# Reshaping a minibinder, substitution by substitution

Our target was an AMP-dependent synthetase/ligase domain-containing protein from Asticcacaulis.

Target sequence: MTIVERLNTAIAQAMQSQQVISQFDLTTADYNELRRLAAIGDLTAAGFDTAHVTFRGYPLHHNVVIGTSMAVTSRGAIFLWNALTEKTTPSGGGLRNSRA

Starting binder: MNKAPLAFYKMHKRMAKEAEEKAEEGRLTEKDIEDYRKEFEDFLSKYDFSEREKRMVRKSFKKLEKYVKKLIEEQKA

In silico complex, binder last:
Amino acid sequence: MTIVERLNTAIAQAMQSQQVISQFDLTTADYNELRRLAAIGDLTAAGFDTAHVTFRGYPLHHNVVIGTSMAVTSRGAIFLWNALTEKTTPSGGGLRNSRA
Amino acid sequence: MNKAPLAFYKMHKRMAKEAEEKAEEGRLTEKDIEDYRKEFEDFLSKYDFSEREKRMVRKSFKKLEKYVKKLIEEQKA
């Protein structure tokens, strides 16, 4: 998926979850790719406002330490990838390992 | 609500800030990496992440480990 598709997916997911995105934290790779698309006039990047550093009105922050880009909300956070329903394996609910 | 991703974001950000502060004071060590790793693994056991989500948070934690190792190398003299 392109960075623009991932941003739009996160916005849609936030809307479905009734969350308000306060900002995006982007990895260096994702931030640079969004800037590259805007610089070449790619229409998929039309939502990126380079002057205010926003995507569709949401602030963009370049986070040099994070390994995956995220949308941060007042009540949660959303990974910028195919994370919408990826719960398929032996995870077991986490709370079981309270003594670990 | 997606409490697990926010909890990870906050933990990761705190670890990065703490490591930077310790490095500035010359107090950052490999022990800190071990402590962060243990705290991260305990965090993973408490939250219900999908396998794909686990891969992403592990990737982010590995990047933090590399960052902390870099800070240790920069503080040594």

Every structure and binding effect here was predicted by computer, and none was measured.

## 1. Asn2Gln, Phe8Trp and His12Phe

We began with three substitutions in the binder. Asn2, in the opening loop, grazed target Gln19, Gly76 and Ala77. On helix 1, Phe8 had no lasting partner, while His12 rested against target Val65 and Ile66.

The design scored far below the start, which remained the incumbent. It had no reliable placement on the target, and no single substitution could be blamed.

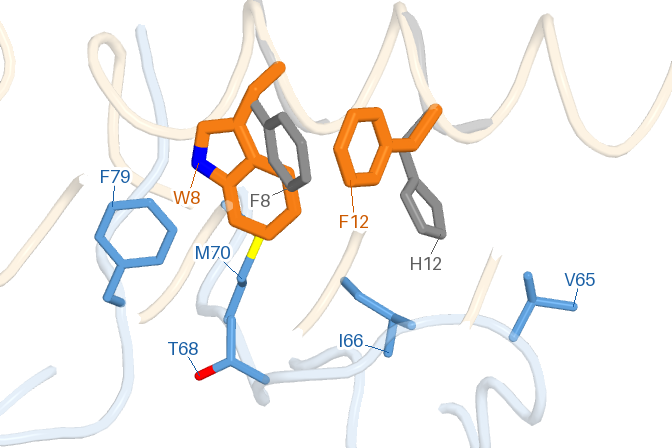
His12Phe and Phe8Trp overlaid on the earlier pose, with old side chains gray, new ones orange, and target residues including Val65, Ile66 and Phe79 blue. Dashes in these pictures mark polar contacts in a single prediction; only those that persist from model to model count as bonds in the text.

## 2. Pro5Val

Early in helix 1, Pro5 lay against target Ala77 and Phe79. With valine there, the design scored above the incumbent and replaced it.

Valine kept both partners. Among several contacts gained and lost elsewhere, binder Asn2 formed a main-chain hydrogen bond with target Ala77. Removing proline's ring may have let the binder's backbone settle against that strand.

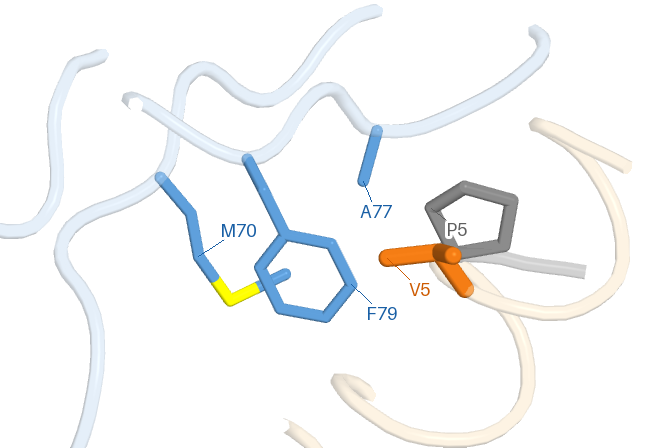
Pro5Val beside target Met70, Ala77 and Phe79.

## 3. Asn2Gln

Next, Asn2, with its new bond to target Ala77, was lengthened to glutamine. This scored below the incumbent and gave no trustworthy pose. A bond between backbones did not directly explain a side-chain preference, but asparagine may have helped shape the loop.

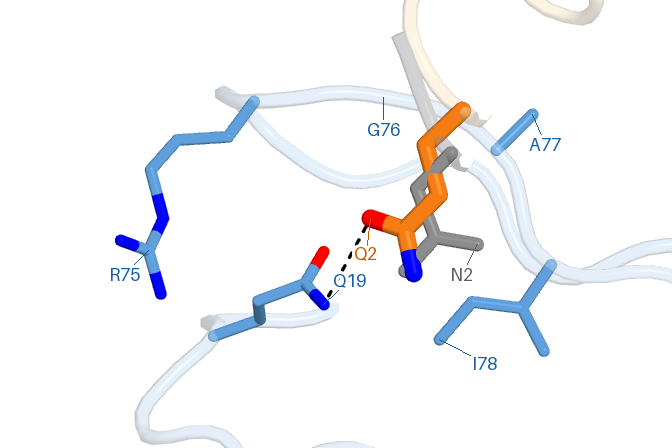
Asn2Gln near target Gln19, Gly76 and Ala77.

## 4. Asn2Val

The same asparagine, still paired with target Ala77, became valine. The result scored far below the incumbent, its position on the target uncertain. A branched, nonpolar side chain perhaps favored a different loop shape.

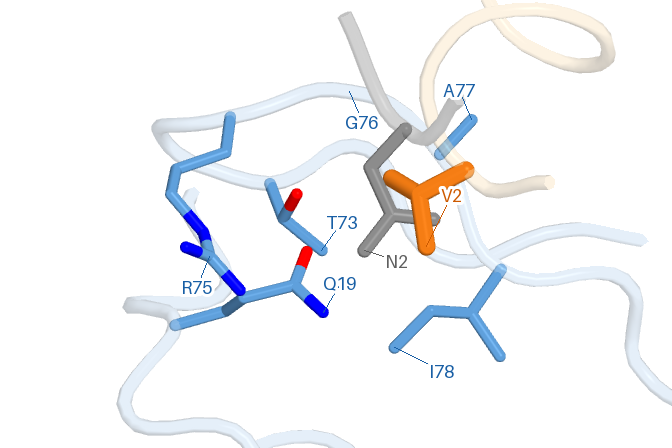
Asn2Val near target Thr73, Gly76 and Ala77.

## 5. Asn2Asp, Leu64Met and Tyr67Phe

Here aspartate replaced Asn2 opposite target Ala77, while two helix 3 residues touching target Val65, Leu64 and Tyr67, became methionine and phenylalanine.

Together they scored far below the incumbent, and no dependable complex emerged. The added charge, the more flexible side chain or the missing hydroxyl could each have contributed.

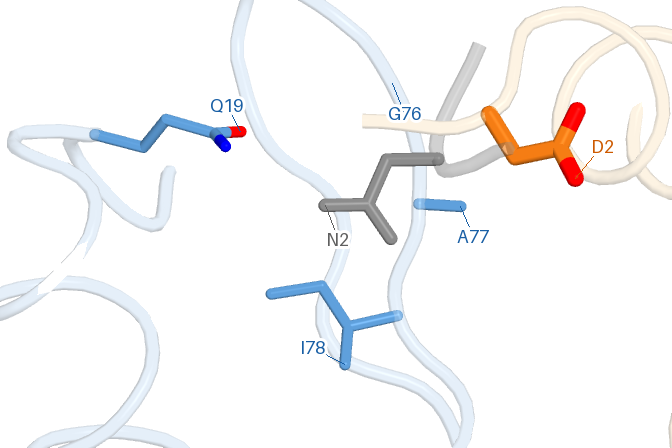
Asn2Asp with target Gln19, Gly76, Ala77 and Ile78.

## 6. Met56Ile

On helix 3, Met56 leaned on two target aromatics, Phe79 and Trp81. Isoleucine in its place scored far below the incumbent and left the pose unresolved. Although also hydrophobic, it may have lacked the reach that this version of the interface needed.

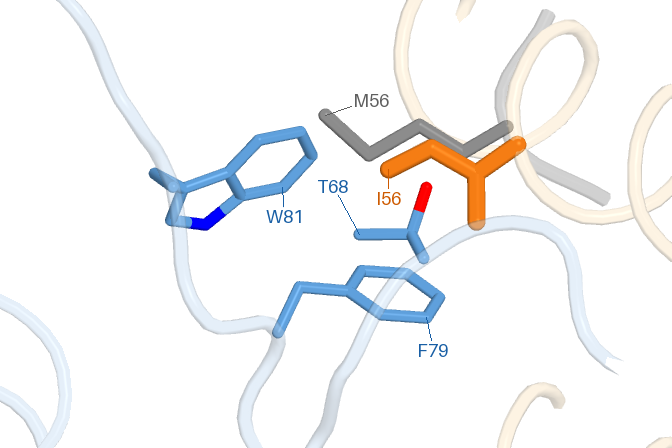
Met56Ile facing target Thr68, Phe79 and Trp81.

## 7. Arg52Tyr

A turn earlier, Arg52 lay against target Trp81. Substituting tyrosine gave a design that scored above the incumbent, so Tyr52 was carried forward with Val5.

The tyrosine only brushed target Leu80, Asn82 and Thr85. Binder Met1 picked up target Ala77, while Met56 let go of target Trp81. These contacts offered no clear reason for the gain.

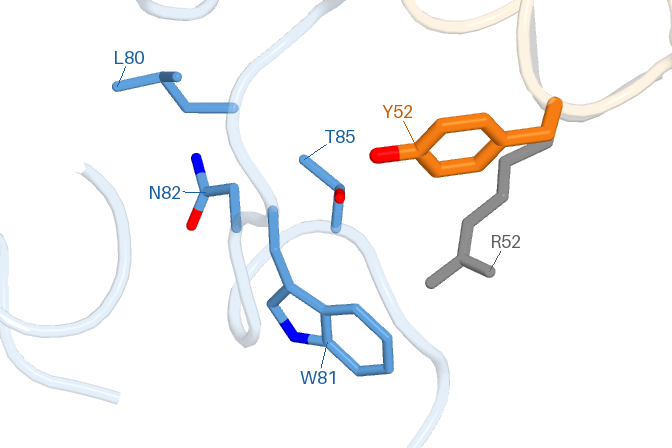
Arg52Tyr among target Leu80, Trp81, Asn82 and Thr85.

## 8. Asn2Gln

In this new background, glutamine again replaced Asn2, the backbone partner of target Ala77. It scored far below the incumbent and could not be placed with confidence, reinforcing the inference that the loop preferred asparagine.

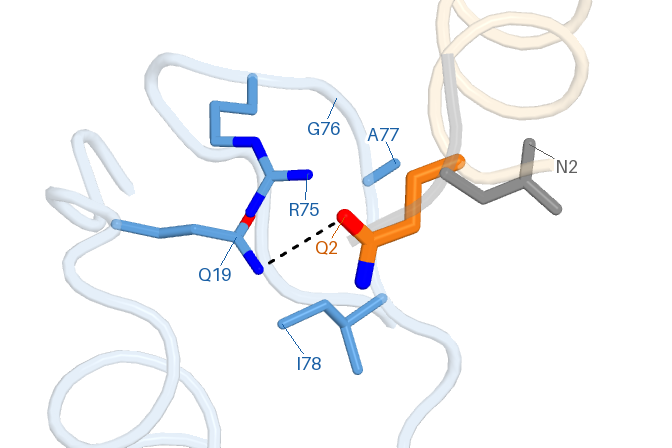
Asn2Gln beside target Gln19 and Arg75 through Ile78.

## 9. His12Phe

Binder His12 now touched target Val65 and hydrogen-bonded to its backbone. Changed to phenylalanine alone, it yielded a design scoring far below the incumbent, with no settled pose. Phenylalanine's ring had no way to make that bond, which probably mattered beside an exposed loop backbone.

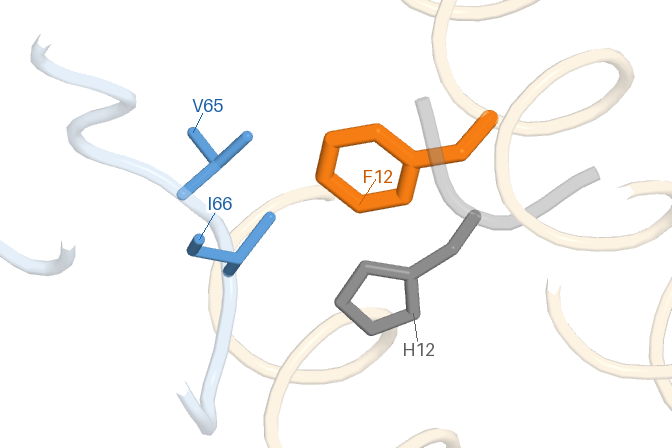
His12Phe next to target Val65 and Ile66.

## 10. Lys63Asp

From helix 3, Lys63 lay along target Val65 and Ile66. Aspartate here scored far below the incumbent, and the binding arrangement became uncertain. Its short side chain likely could not replace lysine's hydrocarbon stem, though the charge reversal may also have hurt.

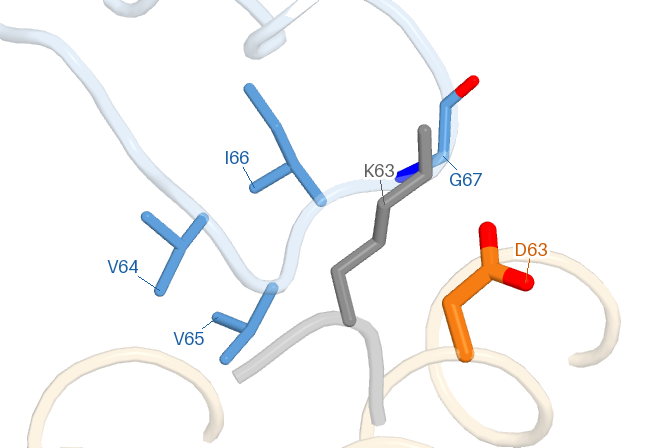
Lys63Asp alongside target Val64 through Gly67.

## 11. Tyr52Arg, Leu64Val and Tyr67Met

Three helix 3 residues changed together. Tyr52, skimming target Leu80, Asn82 and Thr85, reverted to arginine, while Leu64 and Tyr67, both on target Val65, became valine and methionine.

The combination scored far below the incumbent. Arg52 reached target Trp81 and Leu84, and Met67 still met target Val65, but the binder's shorter Val64 hardly did. Binder Met1 also lost target Ala14, Thr73 and Gly76. Thinner packing at both sites was a plausible cause, although no substitution was isolated.

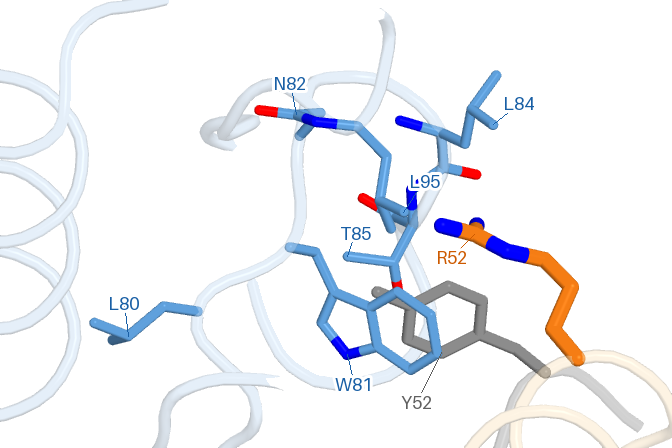
Tyr52Arg near target Trp81, Leu84 and Thr85.

## 12. Met56Ala

By now, binder Met56 spanned target Thr68, Phe79 and Thr85. Trimmed to alanine, it scored far below the incumbent, and no convincing pose remained. In this background, the long side chain apparently supplied packing that nothing else replaced.

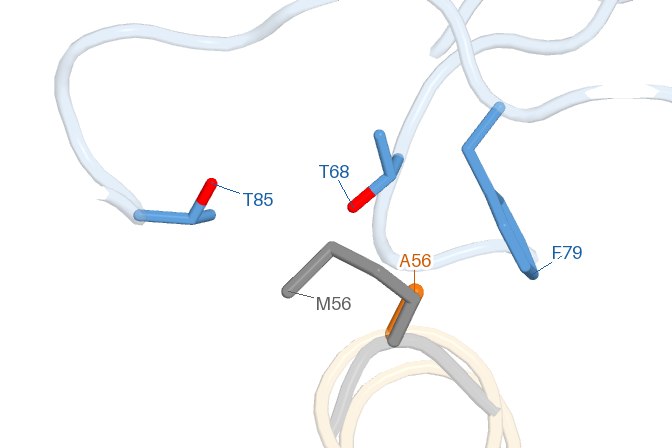
Met56Ala overlaid on the earlier pose, with target Thr68, Phe79 and Thr85.

## 13. Ala16Asp

Ala16, on helix 1, sat against target Val65. The aspartate design scored far below the incumbent and lacked a reliable pose. Pressing a larger, charged group against a nonpolar side chain was probably costly.

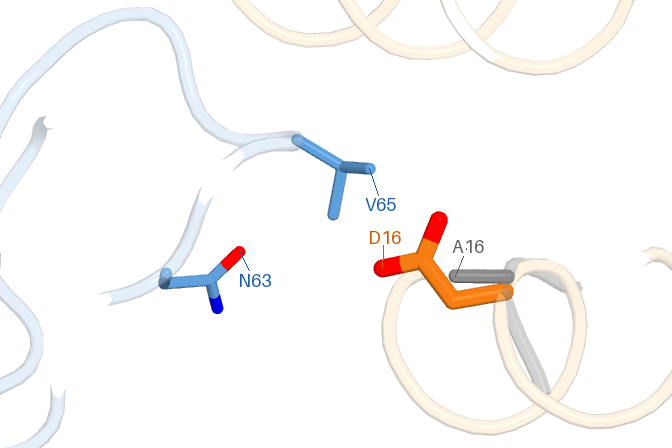
Ala16Asp overlaid on the earlier pose, near target Asn63 and Val65.

## 14. Tyr9Leu, Met56Tyr and Ser60Asn

These substitutions involved both contacting helices. Tyr9 hydrogen-bonded to target Gln23 and Asp25 and nestled against Asp25, Met70 and Val72. Met56 covered target Thr68, Phe79 and Thr85, while Ser60 touched target Ile66 and bonded to the backbone of Gly67.

The trio scored far below the incumbent, with no credible placement. Lost hydrogen bonds and added bulk were both possible causes.

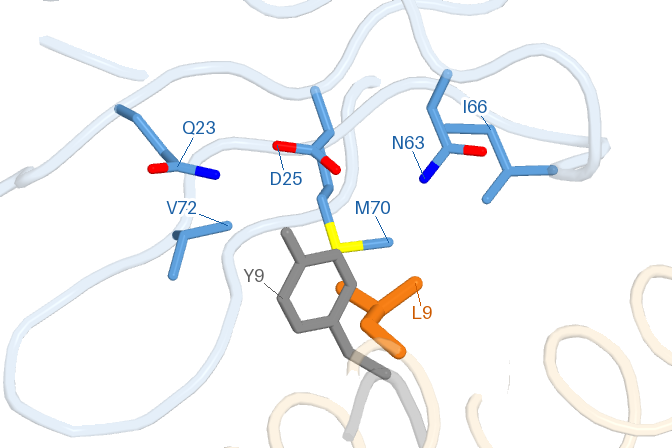
Tyr9Leu among target Gln23, Asp25, Met70 and Val72.

## 15. Tyr9His

Then Tyr9 alone, with those same polar and nonpolar partners, became histidine. This design scored far below the incumbent, its pose in doubt. Histidine, like leucine, was perhaps too short to reach target Gln23 and Asp25 while covering Met70 and Val72.

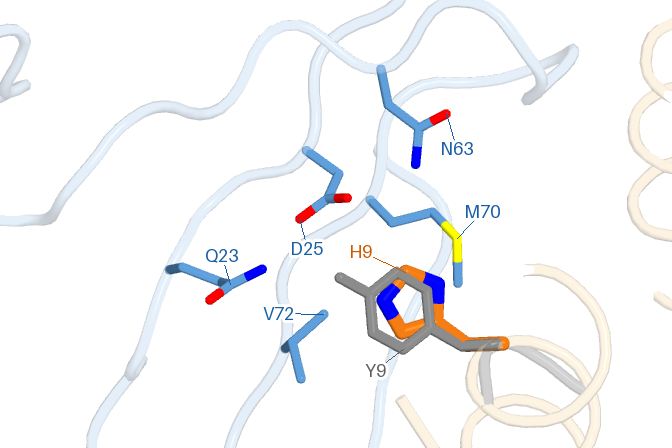
Tyr9His overlaid on the earlier pose, with target Gln23, Asp25, Met70 and Val72.

## 16. Phe8Trp, Phe40Leu and Tyr52Arg

Neither Phe8 on helix 1 nor Phe40 on helix 2 touched the target consistently, and Tyr52 only grazed target Leu80, Asn82 and Thr85. They became tryptophan, leucine and arginine.

Scoring above the incumbent, this design took over. Trp8 reached target Met70 and Phe79, while Leu40 still had no steady partner. Arg52 met target Trp81, as binder Glu53 and Met56 now did too. Fuller coverage of the target's aromatics may have helped, but the credit belonged to the set.

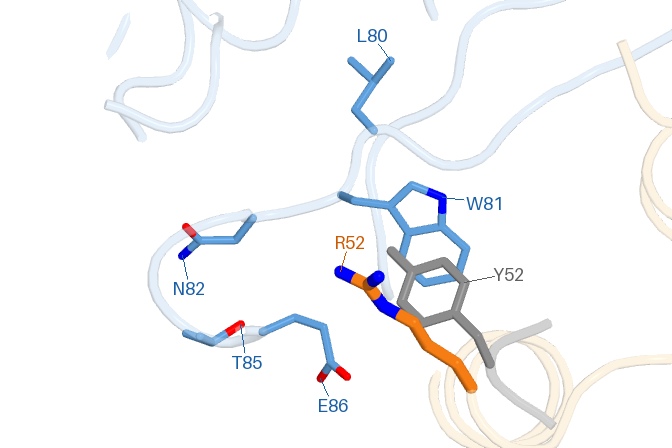
Tyr52Arg beside target Trp81, Asn82 and Glu86.

## 17. Met56Ala

Binder Met56, now against target Thr68, Phe79 and Trp81, was again cut to alanine. This time the design scored far above the incumbent and succeeded it.

Alanine retained both aromatic partners and gave up target Thr68. Only positions 8, 40 and 52 distinguished this binder from design 12. Perhaps, with Trp8 and Arg52 covering the target's rings, methionine's reach became unnecessary and a small, helix-favoring residue allowed a closer fit.

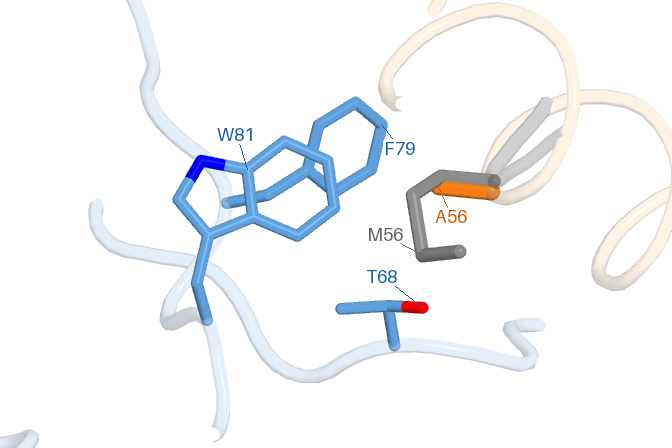
Met56Ala facing target Thr68, Phe79 and Trp81.

## 18. Ser60Leu

Ser60, on helix 3, touched target Ile66 and hydrogen-bonded to the Gly67 backbone. With leucine substituted, the design scored far below the incumbent and found no clear pose. The likely reason was a lost hydroxyl combined with too much bulk against the loop.

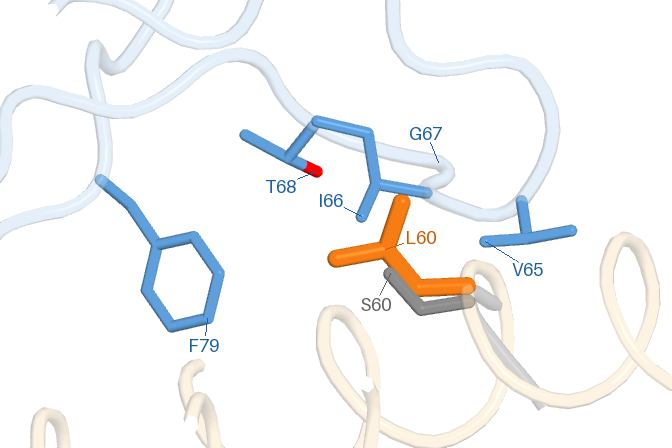
Ser60Leu overlaid on the earlier pose, near target Ile66, Gly67 and Thr68.

## What the target asked of a binder

Design 17 was the best overall, scoring far above the start with a confidently predicted interface. It carried Pro5Val, Phe8Trp, Phe40Leu and Met56Ala, with position 52 back at arginine.

Final binder: MNKAVLAWYKMHKRMAKEAEEKAEEGRLTEKDIEDYRKELEDFLSKYDFSEREKRAVRKSFKKLEKYVKKLIEEQKA

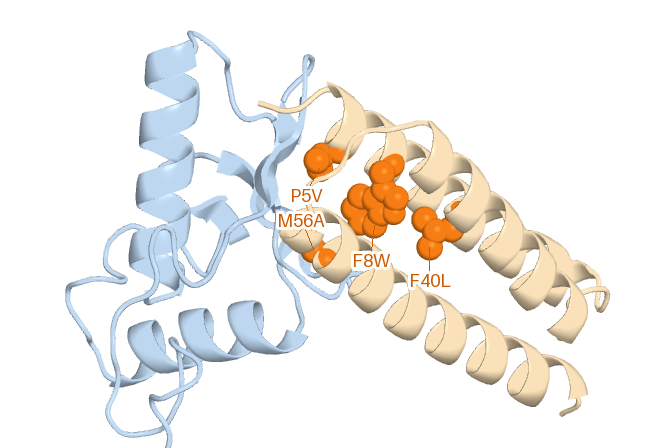
The whole final complex, with the target pale blue, the binder pale orange and side chains differing from the start as orange spheres.

Along the target's strands, the predictions favored binder Asn2 pairing with target Ala77, nonpolar Val5 and Trp8 around target Phe79, and Tyr9 combining ring packing with hydrogen bonds to target Gln23 and Asp25. Binder Arg52, Glu53 and Val57 completed the cover over target Phe79 and Trp81. Alanine was favored at binder position 56 only once Trp8, Leu40 and Arg52 had arrived together.

At the target's Val65 to Gly67 loop, the predictions favored side chains able to bond to backbone, binder His12 and the small Ser60, supported by packing from Lys63, Leu64 and Tyr67. They disfavored replacing Asn2, shortening Tyr9, placing aspartate at 16 or 63, and trading the hydrogen bonds at 12 or 60 for hydrophobic bulk.